# Fitting a nanobody to a helix and strand of a DUF3194 protein

A tyrosine stood out among the acidic side chains of one helix in the target, a DUF3194 domain-containing protein from Methanobrevibacter. That helix and a nearby strand formed the site for a nanobody binder. Every structure and outcome described here was computed, and none has been tested in the laboratory.

Target sequence: MEAKLKKLTQEDIDDISDFFAGVIDKKIASSVKSQKEILAMDIDIEVAYNDENEELMVDVDVDITTDELSNLSDEKVNQLIEDSYVELDEYINDNYRK

Starting nanobody: EVQLQASGGGLVQAGGSLRLSCAASGSNFRVLAMAWYRQSPGKERELVAKSILSFVKYADSVKGRFTISNDAAKNTVDLQMNSLKPEDTAVYYCNALVSSEPLDFANAESVWGQGTQVTVSS

Predicted complex (target, then binder):
Amino acid sequence: MEAKLKKLTQEDIDDISDFFAGVIDKKIASSVKSQKEILAMDIDIEVAYNDENEELMVDVDVDITTDELSNLSDEKVNQLIEDSYVELDEYINDNYRK
Amino acid sequence: EVQLQASGGGLVQAGGSLRLSCAASGSNFRVLAMAWYRQSPGKERELVAKSILSFVKYADSVKGRFTISNDAAKNTVDLQMNSLKPEDTAVYYCNALVSSEPLDFANAESVWGQGTQVTVSS
Repeated sequence: MEAKLKKLTQEDIDDISDFFAGVIDKKIASSVKSQKEILAMDIDIEVAYNDENEELMVDVDVDITTDELSNLSDEKVNQLIEDSYVELDEYINDNYRK
Repeated sequence: EVQLQASGGGLVQAGGSLRLSCAASGSNFRVLAMAWYRQSPGKERELVAKSILSFVKYADSVKGRFTISNDAAKNTVDLQMNSLKPEDTAVYYCNALVSSEPLDFANAESVWGQGTQVTVSS
């Protein structure tokens, strides 16, 4: 049986946000040949939990500026974000379901 | 071949509610994500709500008013739209990201349904 999502505290919300940000940062960093390709990067994550329907909202906005010679495209960044949701899903299942 | 069938649009007064539904059908496919987009006259199509794995996300303009829900057993996604405003008037489209393999986002295909008109009168 799939376990239900436990009730999340604000500390849990912050931990989930920090974990997701770390995964995204690591995947983007691993996708480039040199960190100097990344001129600026902002990762903004919103996590909210609705106890009534056990809905976990996780929204991410990545604003990244790359060197003109970088091969890191918007499509690649979006795919890395999708892959990051897979890791987050595993993290949630391992730590926040009963 | 995966096909999406959307339903539930119509005309409603401001402050009212509507529920949109979208079903994916076909063979040998898995749904990785389902979403609702909308397009108003003269504007680009925009994301309204998305269900991906066990997570949801919403456009800022609809947070607290709209709720996306999916039923993975039926491959359906619904959009419950409450407290509707004239600004919500648009053609609404469902979208699904599908693959033949579990969790295979790299090879996933994006499939679109036909639009359904939502009109909110003041």

Residues are numbered sequentially along each chain, not by an antibody scheme. At the start, the binder's CDR2 made most of the contacts. Its I52 and L53 lay against the tyrosine, target Y85, while its F55 sat between strand and helix, among target L56, V58, Y85, L88, D89 and I92. Binder V56 paired its backbone with that of the target strand, and CDR3 reached the helix through L103 and F105.

Each mutant was made from the best design so far, the incumbent, and compared with it.

## 1. S54F/F105Y

S54F/F105Y was predicted to bind much more weakly than the starting design. Binder S54 had hydrogen-bonded to target D89 and R97, and binder F105 had rested on target E82 and V86. Phenylalanine cannot make the serine's bonds, a loss that perhaps went uncompensated here, but the mutant could not be placed reliably enough to tell.

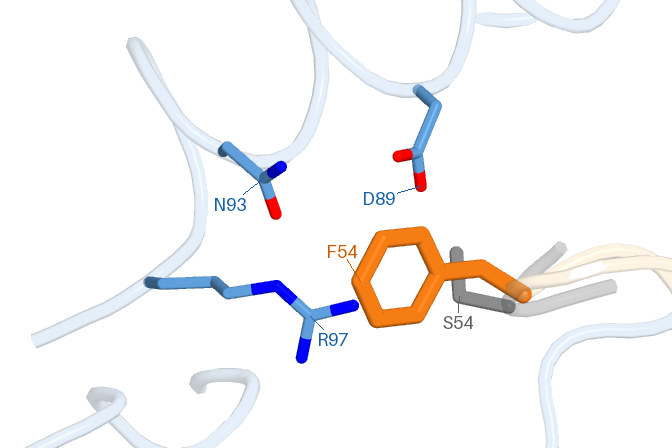
S54F laid onto the earlier pose, with the old side chain gray, the new one orange and target D89, N93 and R97 blue. Only one of the repeated predictions is pictured each time, with dashes for its possible hydrogen bonds; the text follows the consensus of the predictions, so the two can differ.

## 2. L53F/K57R

Predicted affinity was far lower for L53F/K57R. Binder F53 kept the leucine's helix contacts, and binder R57 kept the salt bridge to target D59 while adding a hydrogen bond to the backbone of target V60. Although binder S54 lost its bond to target D89, the contacts did not readily explain so large a drop.

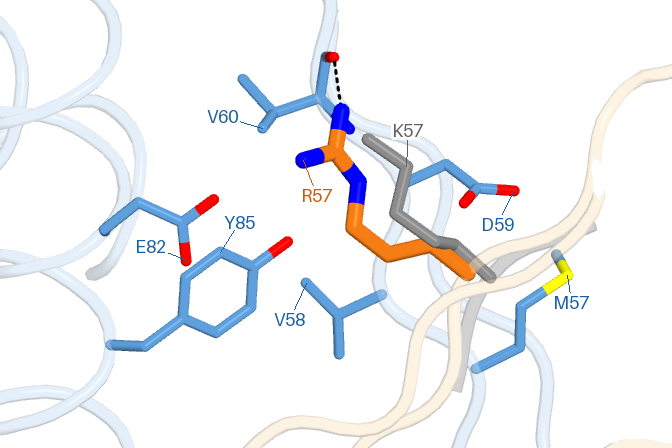
K57R beside target V58, D59 and V60.

## 3. L53W/F55R

L53W/F55R was predicted to impair binding severely, and no dependable complex emerged. Binder F55 had occupied a largely hydrophobic pocket, where burying an arginine's charge would probably be costly. The bulk of binder W53, where leucine had met target Y85, V86 and D89, may also have contributed.

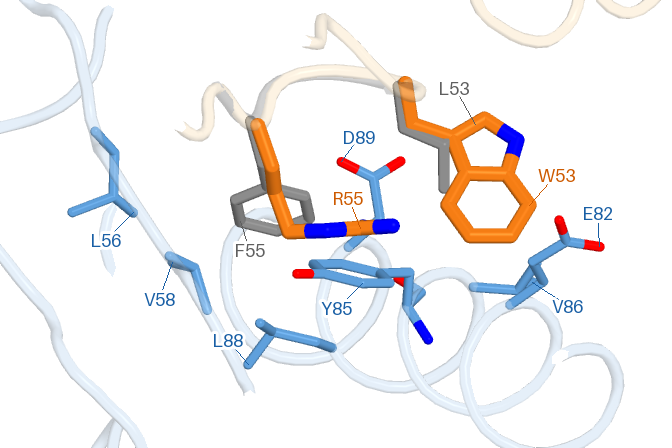
F55R and L53W laid onto the earlier pose, among target L56, V58, Y85, V86 and L88.

## 4. K57D/L103Y

K57D/L103Y was predicted to bind more tightly and became the incumbent. In CDR3, Y103 preserved the leucine's contact with target V86 and added a hydrogen bond to target D89. Binder D57, however, traded a salt bridge with target D59 for a close approach of like charges. The tyrosine plausibly outweighed that repulsion, though neither swap was tested alone.

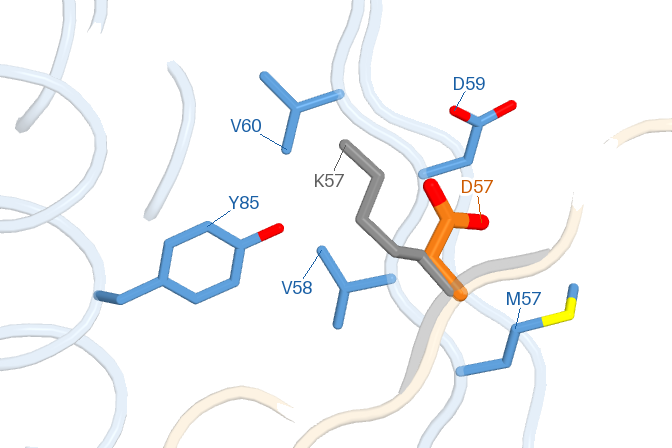
K57D near target V58, D59 and Y85.

## 5. I52F/D57Q

I52F/D57Q was predicted to improve binding, and both swaps were carried forward. Binder F52 lay against target Y85, as isoleucine had. Binder Q57 hydrogen-bonded to target D59, Y85 and the backbone of V58. A neutral amide both donates and accepts hydrogen bonds, so it probably suited this spot better than an acid, although the new ring may have shared in the gain.

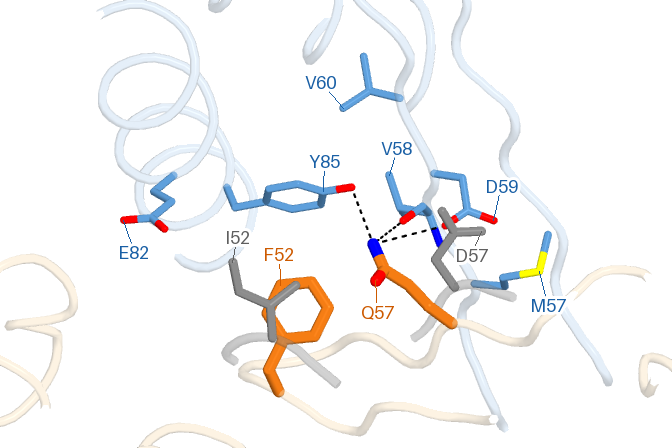
D57Q and I52F with target V58, D59 and Y85.

## 6. Q57N/S110D

Q57N/S110D was predicted to be very harmful. Binder N57, one methylene shorter than glutamine, only grazed the target strand, and the salt bridge from binder K63 to target E46 disappeared. Binder position 110 had no steady target contact before or after, making lost reach at 57 the likelier explanation.

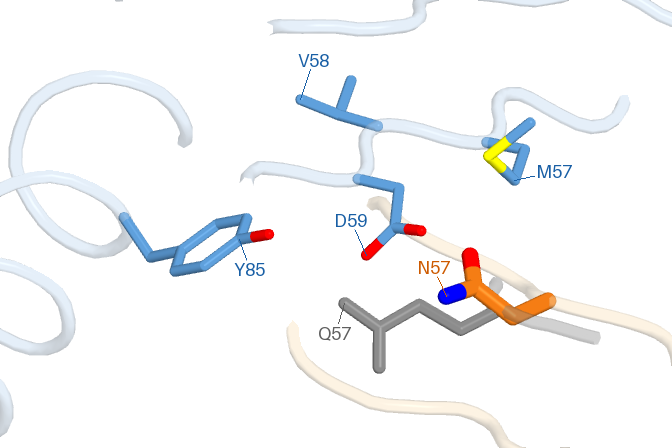
Q57N beside target M57, V58, D59 and Y85.

## 7. F52R/Q57N

For F52R/Q57N, predicted affinity was much lower. The swaps removed the binder's ring from target Y85 and shortened the amide that had linked strand and helix. The resulting pose was too uncertain to interpret, and the two effects could not be separated.

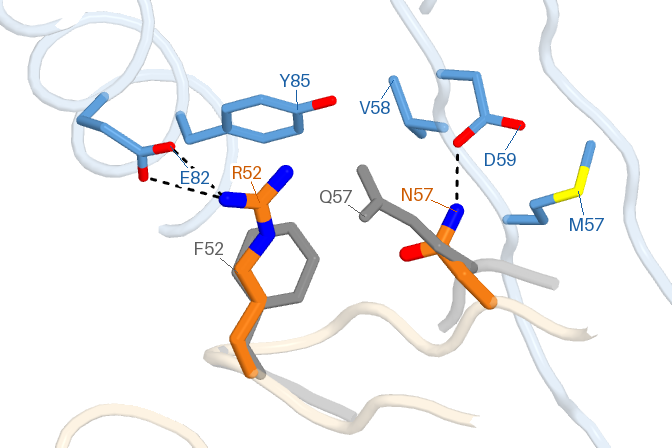
Q57N and F52R near target D59, E82 and Y85.

## 8. S54F/Q57N

S54F/Q57N was predicted to bind far more weakly and yielded no trustworthy pose. It replaced two of the binder's hydrogen-bonding side chains, including the serine facing target D89 and R97. All three mutants containing Q57N had fared badly, which cast suspicion on asparagine and left its partner swaps hard to judge.

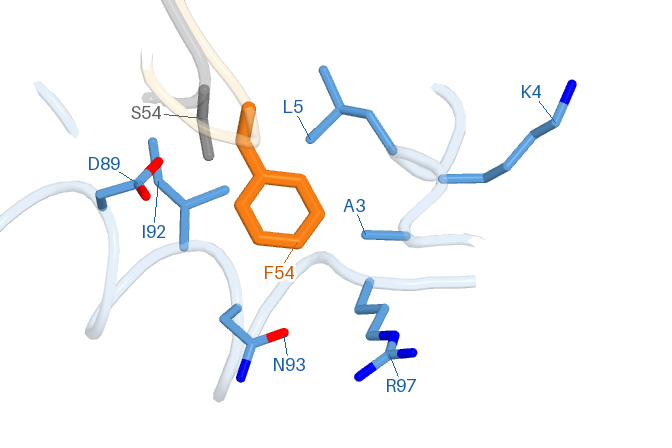
S54F with target A3, K4, L5, D89, I92, N93 and R97.

## 9. F52M/A106Q

F52M/A106Q was predicted to impair binding greatly. Binder M52 touched target V86 and D89 instead of Y85, and neighbouring binder L53 lost its packing against all three. Binder A106 had only brushed target Q79, and glutamine found no steady partner. Disturbed packing on the helix may have cost more than was gained from a new salt bridge between binder K50 and target E82.

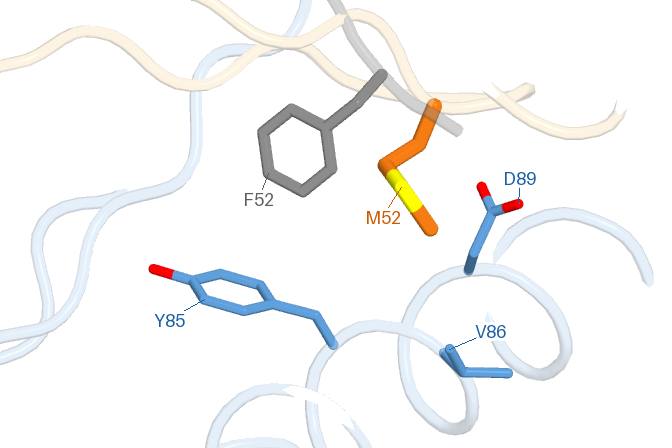
F52M beside target Y85, V86 and D89.

## 10. V56I/F105L

Predicted affinity was lower with V56I/F105L. Binder I56 kept its backbone bond to target L56 but lost contact with target M57, while binder L105 still reached the helix. Binder Q57 also lost its bonds to target V58 and Y85, suggesting a poorer fit along the strand.

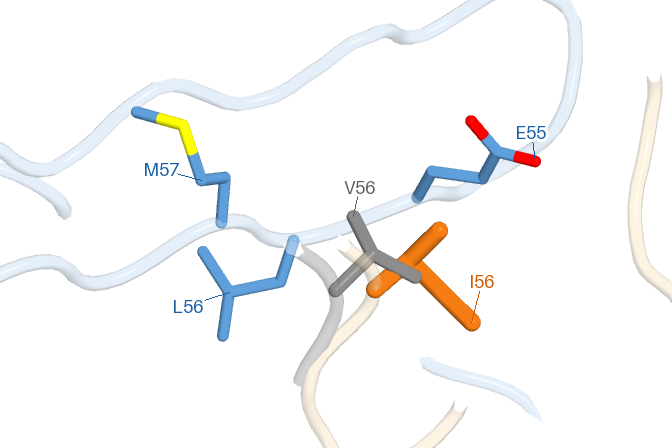
V56I alongside target E55, L56 and M57.

## 11. L53D/S54Y

L53D/S54Y was predicted to be highly harmful. The binder adopted a different pose, with both new residues near target D25 and Q35. In the old pose, aspartate would have replaced a hydrophobic contact with a negative charge beside target D89, which may have helped to dislodge the loop.

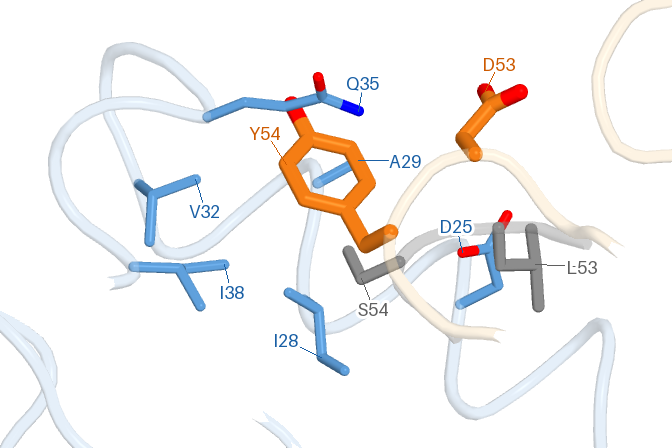
S54Y and L53D near target D25, I28 and Q35, with the old binder laid onto the new pose.

## 12. Q57I/Y103M

Q57I/Y103M was predicted to bind much more weakly. Binder I57 could not reproduce glutamine's hydrogen bonds, and binder M103 lacked the hydroxyl for bonding to target D89. Both merely skimmed the surface, so polar contacts had apparently been surrendered for little packing in return.

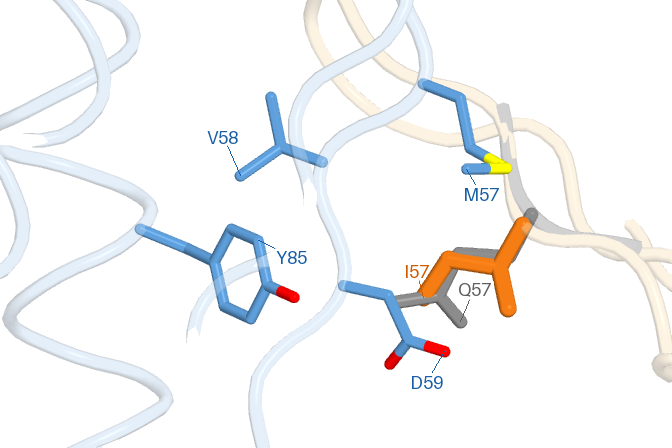
Q57I with target M57, V58, D59 and Y85.

## 13. L53Y/Y58F

L53Y/Y58F was predicted to impair binding. Binder Y53 met the same helix residues as leucine, while binder F58 lost the hydrogen bond to target E55 and leaned on target M57. The missing hydroxyl may have mattered, as may the lost contact between binder F105 and target V86.

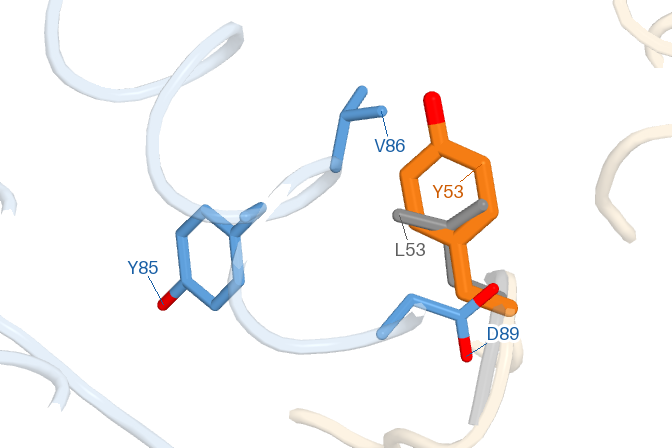
L53Y against target Y85, V86 and D89.

## 14. F52R/S54F

Predicted affinity was higher for F52R/S54F, which became the incumbent. In a shifted pose, binder R52 still lay on target Y85 and formed salt bridges to target E82 and D89. Binder F54 exchanged the serine's hydrogen bonds for packing against target A3, K4, L5, I92, N93 and R97. Binder K50 also paired with target E82, and binder L53 moved from the helix to target A3.

Each swap had fared badly with other partners. Together they may have complemented each other, with arginine satisfying the aspartate that serine had released and the ring covering a new surface.

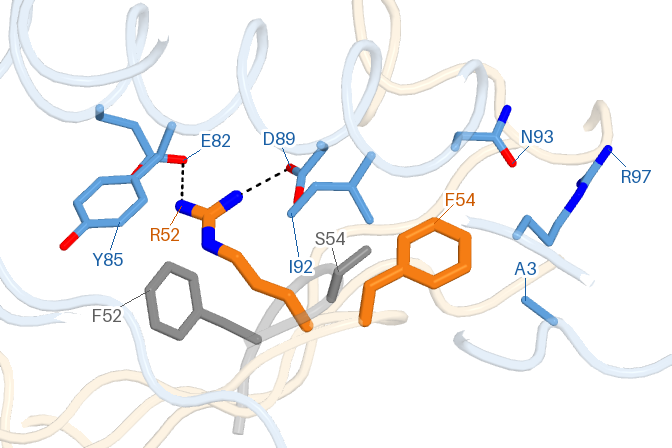
S54F and F52R among target A3, E82, Y85, D89, I92 and R97.

## 15. R52L/F105I

R52L/F105I was predicted to bind far more weakly than the new incumbent, and its placement was unreliable. Leucine could not form the binder's salt bridges to target E82 and D89, and isoleucine replaced a ring that had covered target D89, E90 and N93. Either loss could have undermined the shifted pose.

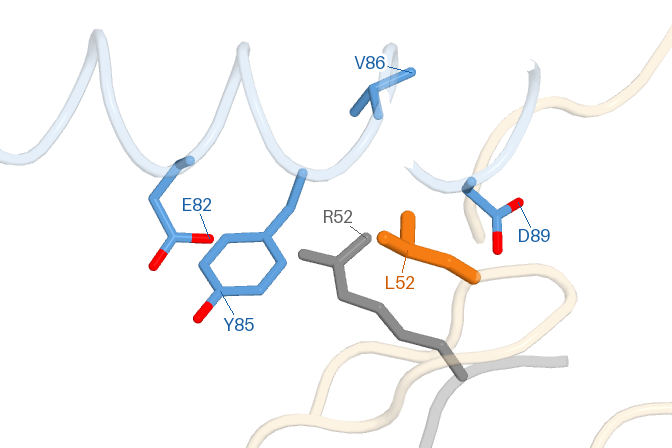
R52L near target E82, Y85 and D89.

## 16. R52I/F54S

R52I/F54S, which restored two starting residues, was predicted to be very harmful. The pose shifted again and the early contacts returned, with binder I52 and L53 on target Y85 and binder S54 bonded to target D89 and R97. These apparently could not make up for the lost salt bridges and aromatic packing.

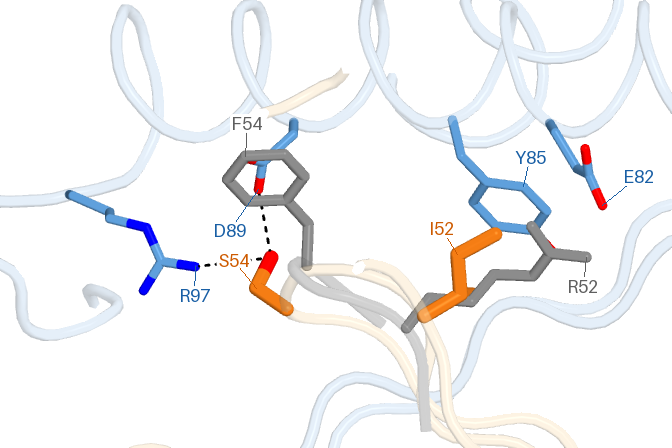
F54S and R52I with target E82, Y85, D89 and R97, the old binder laid onto the new pose.

## 17. F55Y/Y103L

F55Y/Y103L had lower predicted affinity. Binder Y55 stayed in the pocket and added hydrogen bonds to target D89 and the backbone of Y85. Binder Y103 had by now settled against target A3, N93 and R97, bonding to the last, and leucine scarcely reached them. That loss, or the cost of burying a hydroxyl in the pocket, may have outweighed the new bonds.

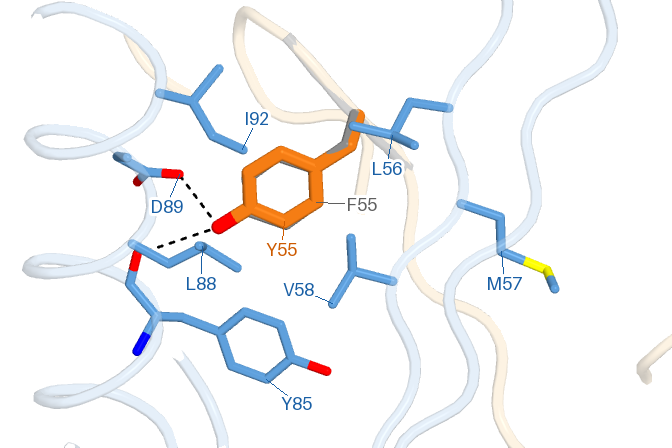
F55Y among target L56, V58, Y85, L88, D89 and I92.

## 18. V56Q/F105L

V56Q/F105L was predicted to impair binding sharply. Binder Q56 retained the backbone pairing but no longer touched target M57. Binder L105 contacted target V86 instead of D89, E90 and N93, and binder R52 lost its salt bridge to target D89. The damage thus seemed to extend beyond the swapped positions.

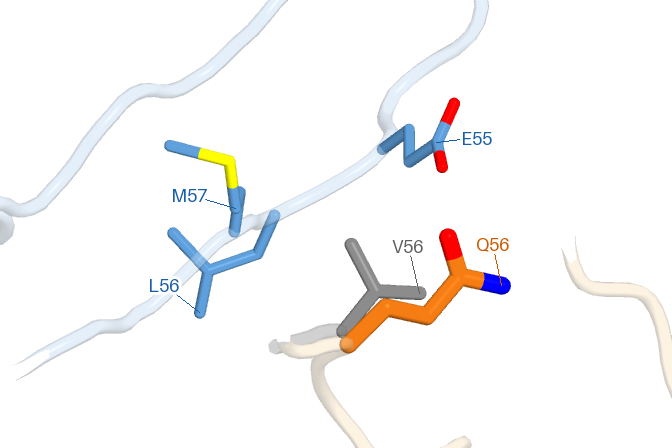
V56Q beside target E55, L56 and M57.

## 19. V56L/L97Y

V56L/L97Y was predicted to be harmless, leaving affinity about the same, and the incumbent was kept. The binder's new leucine preserved the backbone pairing while touching target E55 instead of M57. Binder position 97 hardly reached target E82 with either side chain, which probably explained its tolerance.

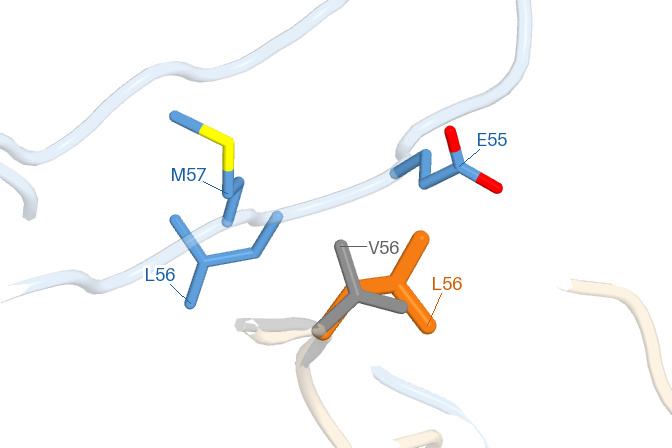
V56L alongside target E55, L56 and M57.

## The resulting design and the target's preferences

Mutant 14 was the best design overall. It differed from the start by I52R/S54F/K57Q/L103Y and was predicted to bind far more tightly, with a confidently modelled interface.

Final nanobody: EVQLQASGGGLVQAGGSLRLSCAASGSNFRVLAMAWYRQSPGKERELVAKSRLFFVQYADSVKGRFTISNDAAKNTVDLQMNSLKPEDTAVYYCNALVSSEPYDFANAESVWGQGTQVTVSS

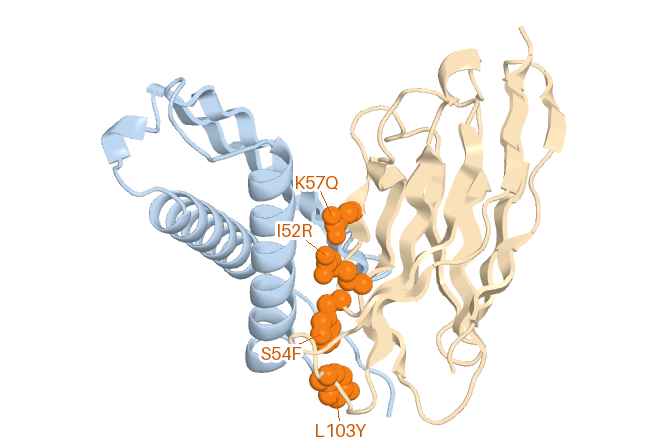
The whole final complex, with the target pale blue, the binder pale orange and side chains that differ from the start as orange spheres.

Because swaps came in pairs, the preferences at single positions remain inferences. Along the target strand, the predictions favored backbone pairing through binder position 56, with valine or leucine there, and binder F55 in the pocket between strand and helix. They favored glutamine at binder 57, which ended up resting on target Y85, and retained binder Y58 on target M57. Framework K63 supplied salt bridges to target E46 and D59.

On the acidic helix, the predictions favored positive charge from binder K50 and R52, together with binder F54 reaching target I92 and the N-terminal loop. Leucine remained the preferred residue at binder 53. In CDR3, the aromatic Y103 and F105 covered the surface around target N93.

The predictions disfavored mutants that put charge at binder 53 or 55, asparagine or isoleucine at 57, or aliphatic side chains in place of the CDR3 rings. Above all, they favored binder R52 and F54 as a pair, since every mutant carrying one without the other was predicted to bind much more weakly.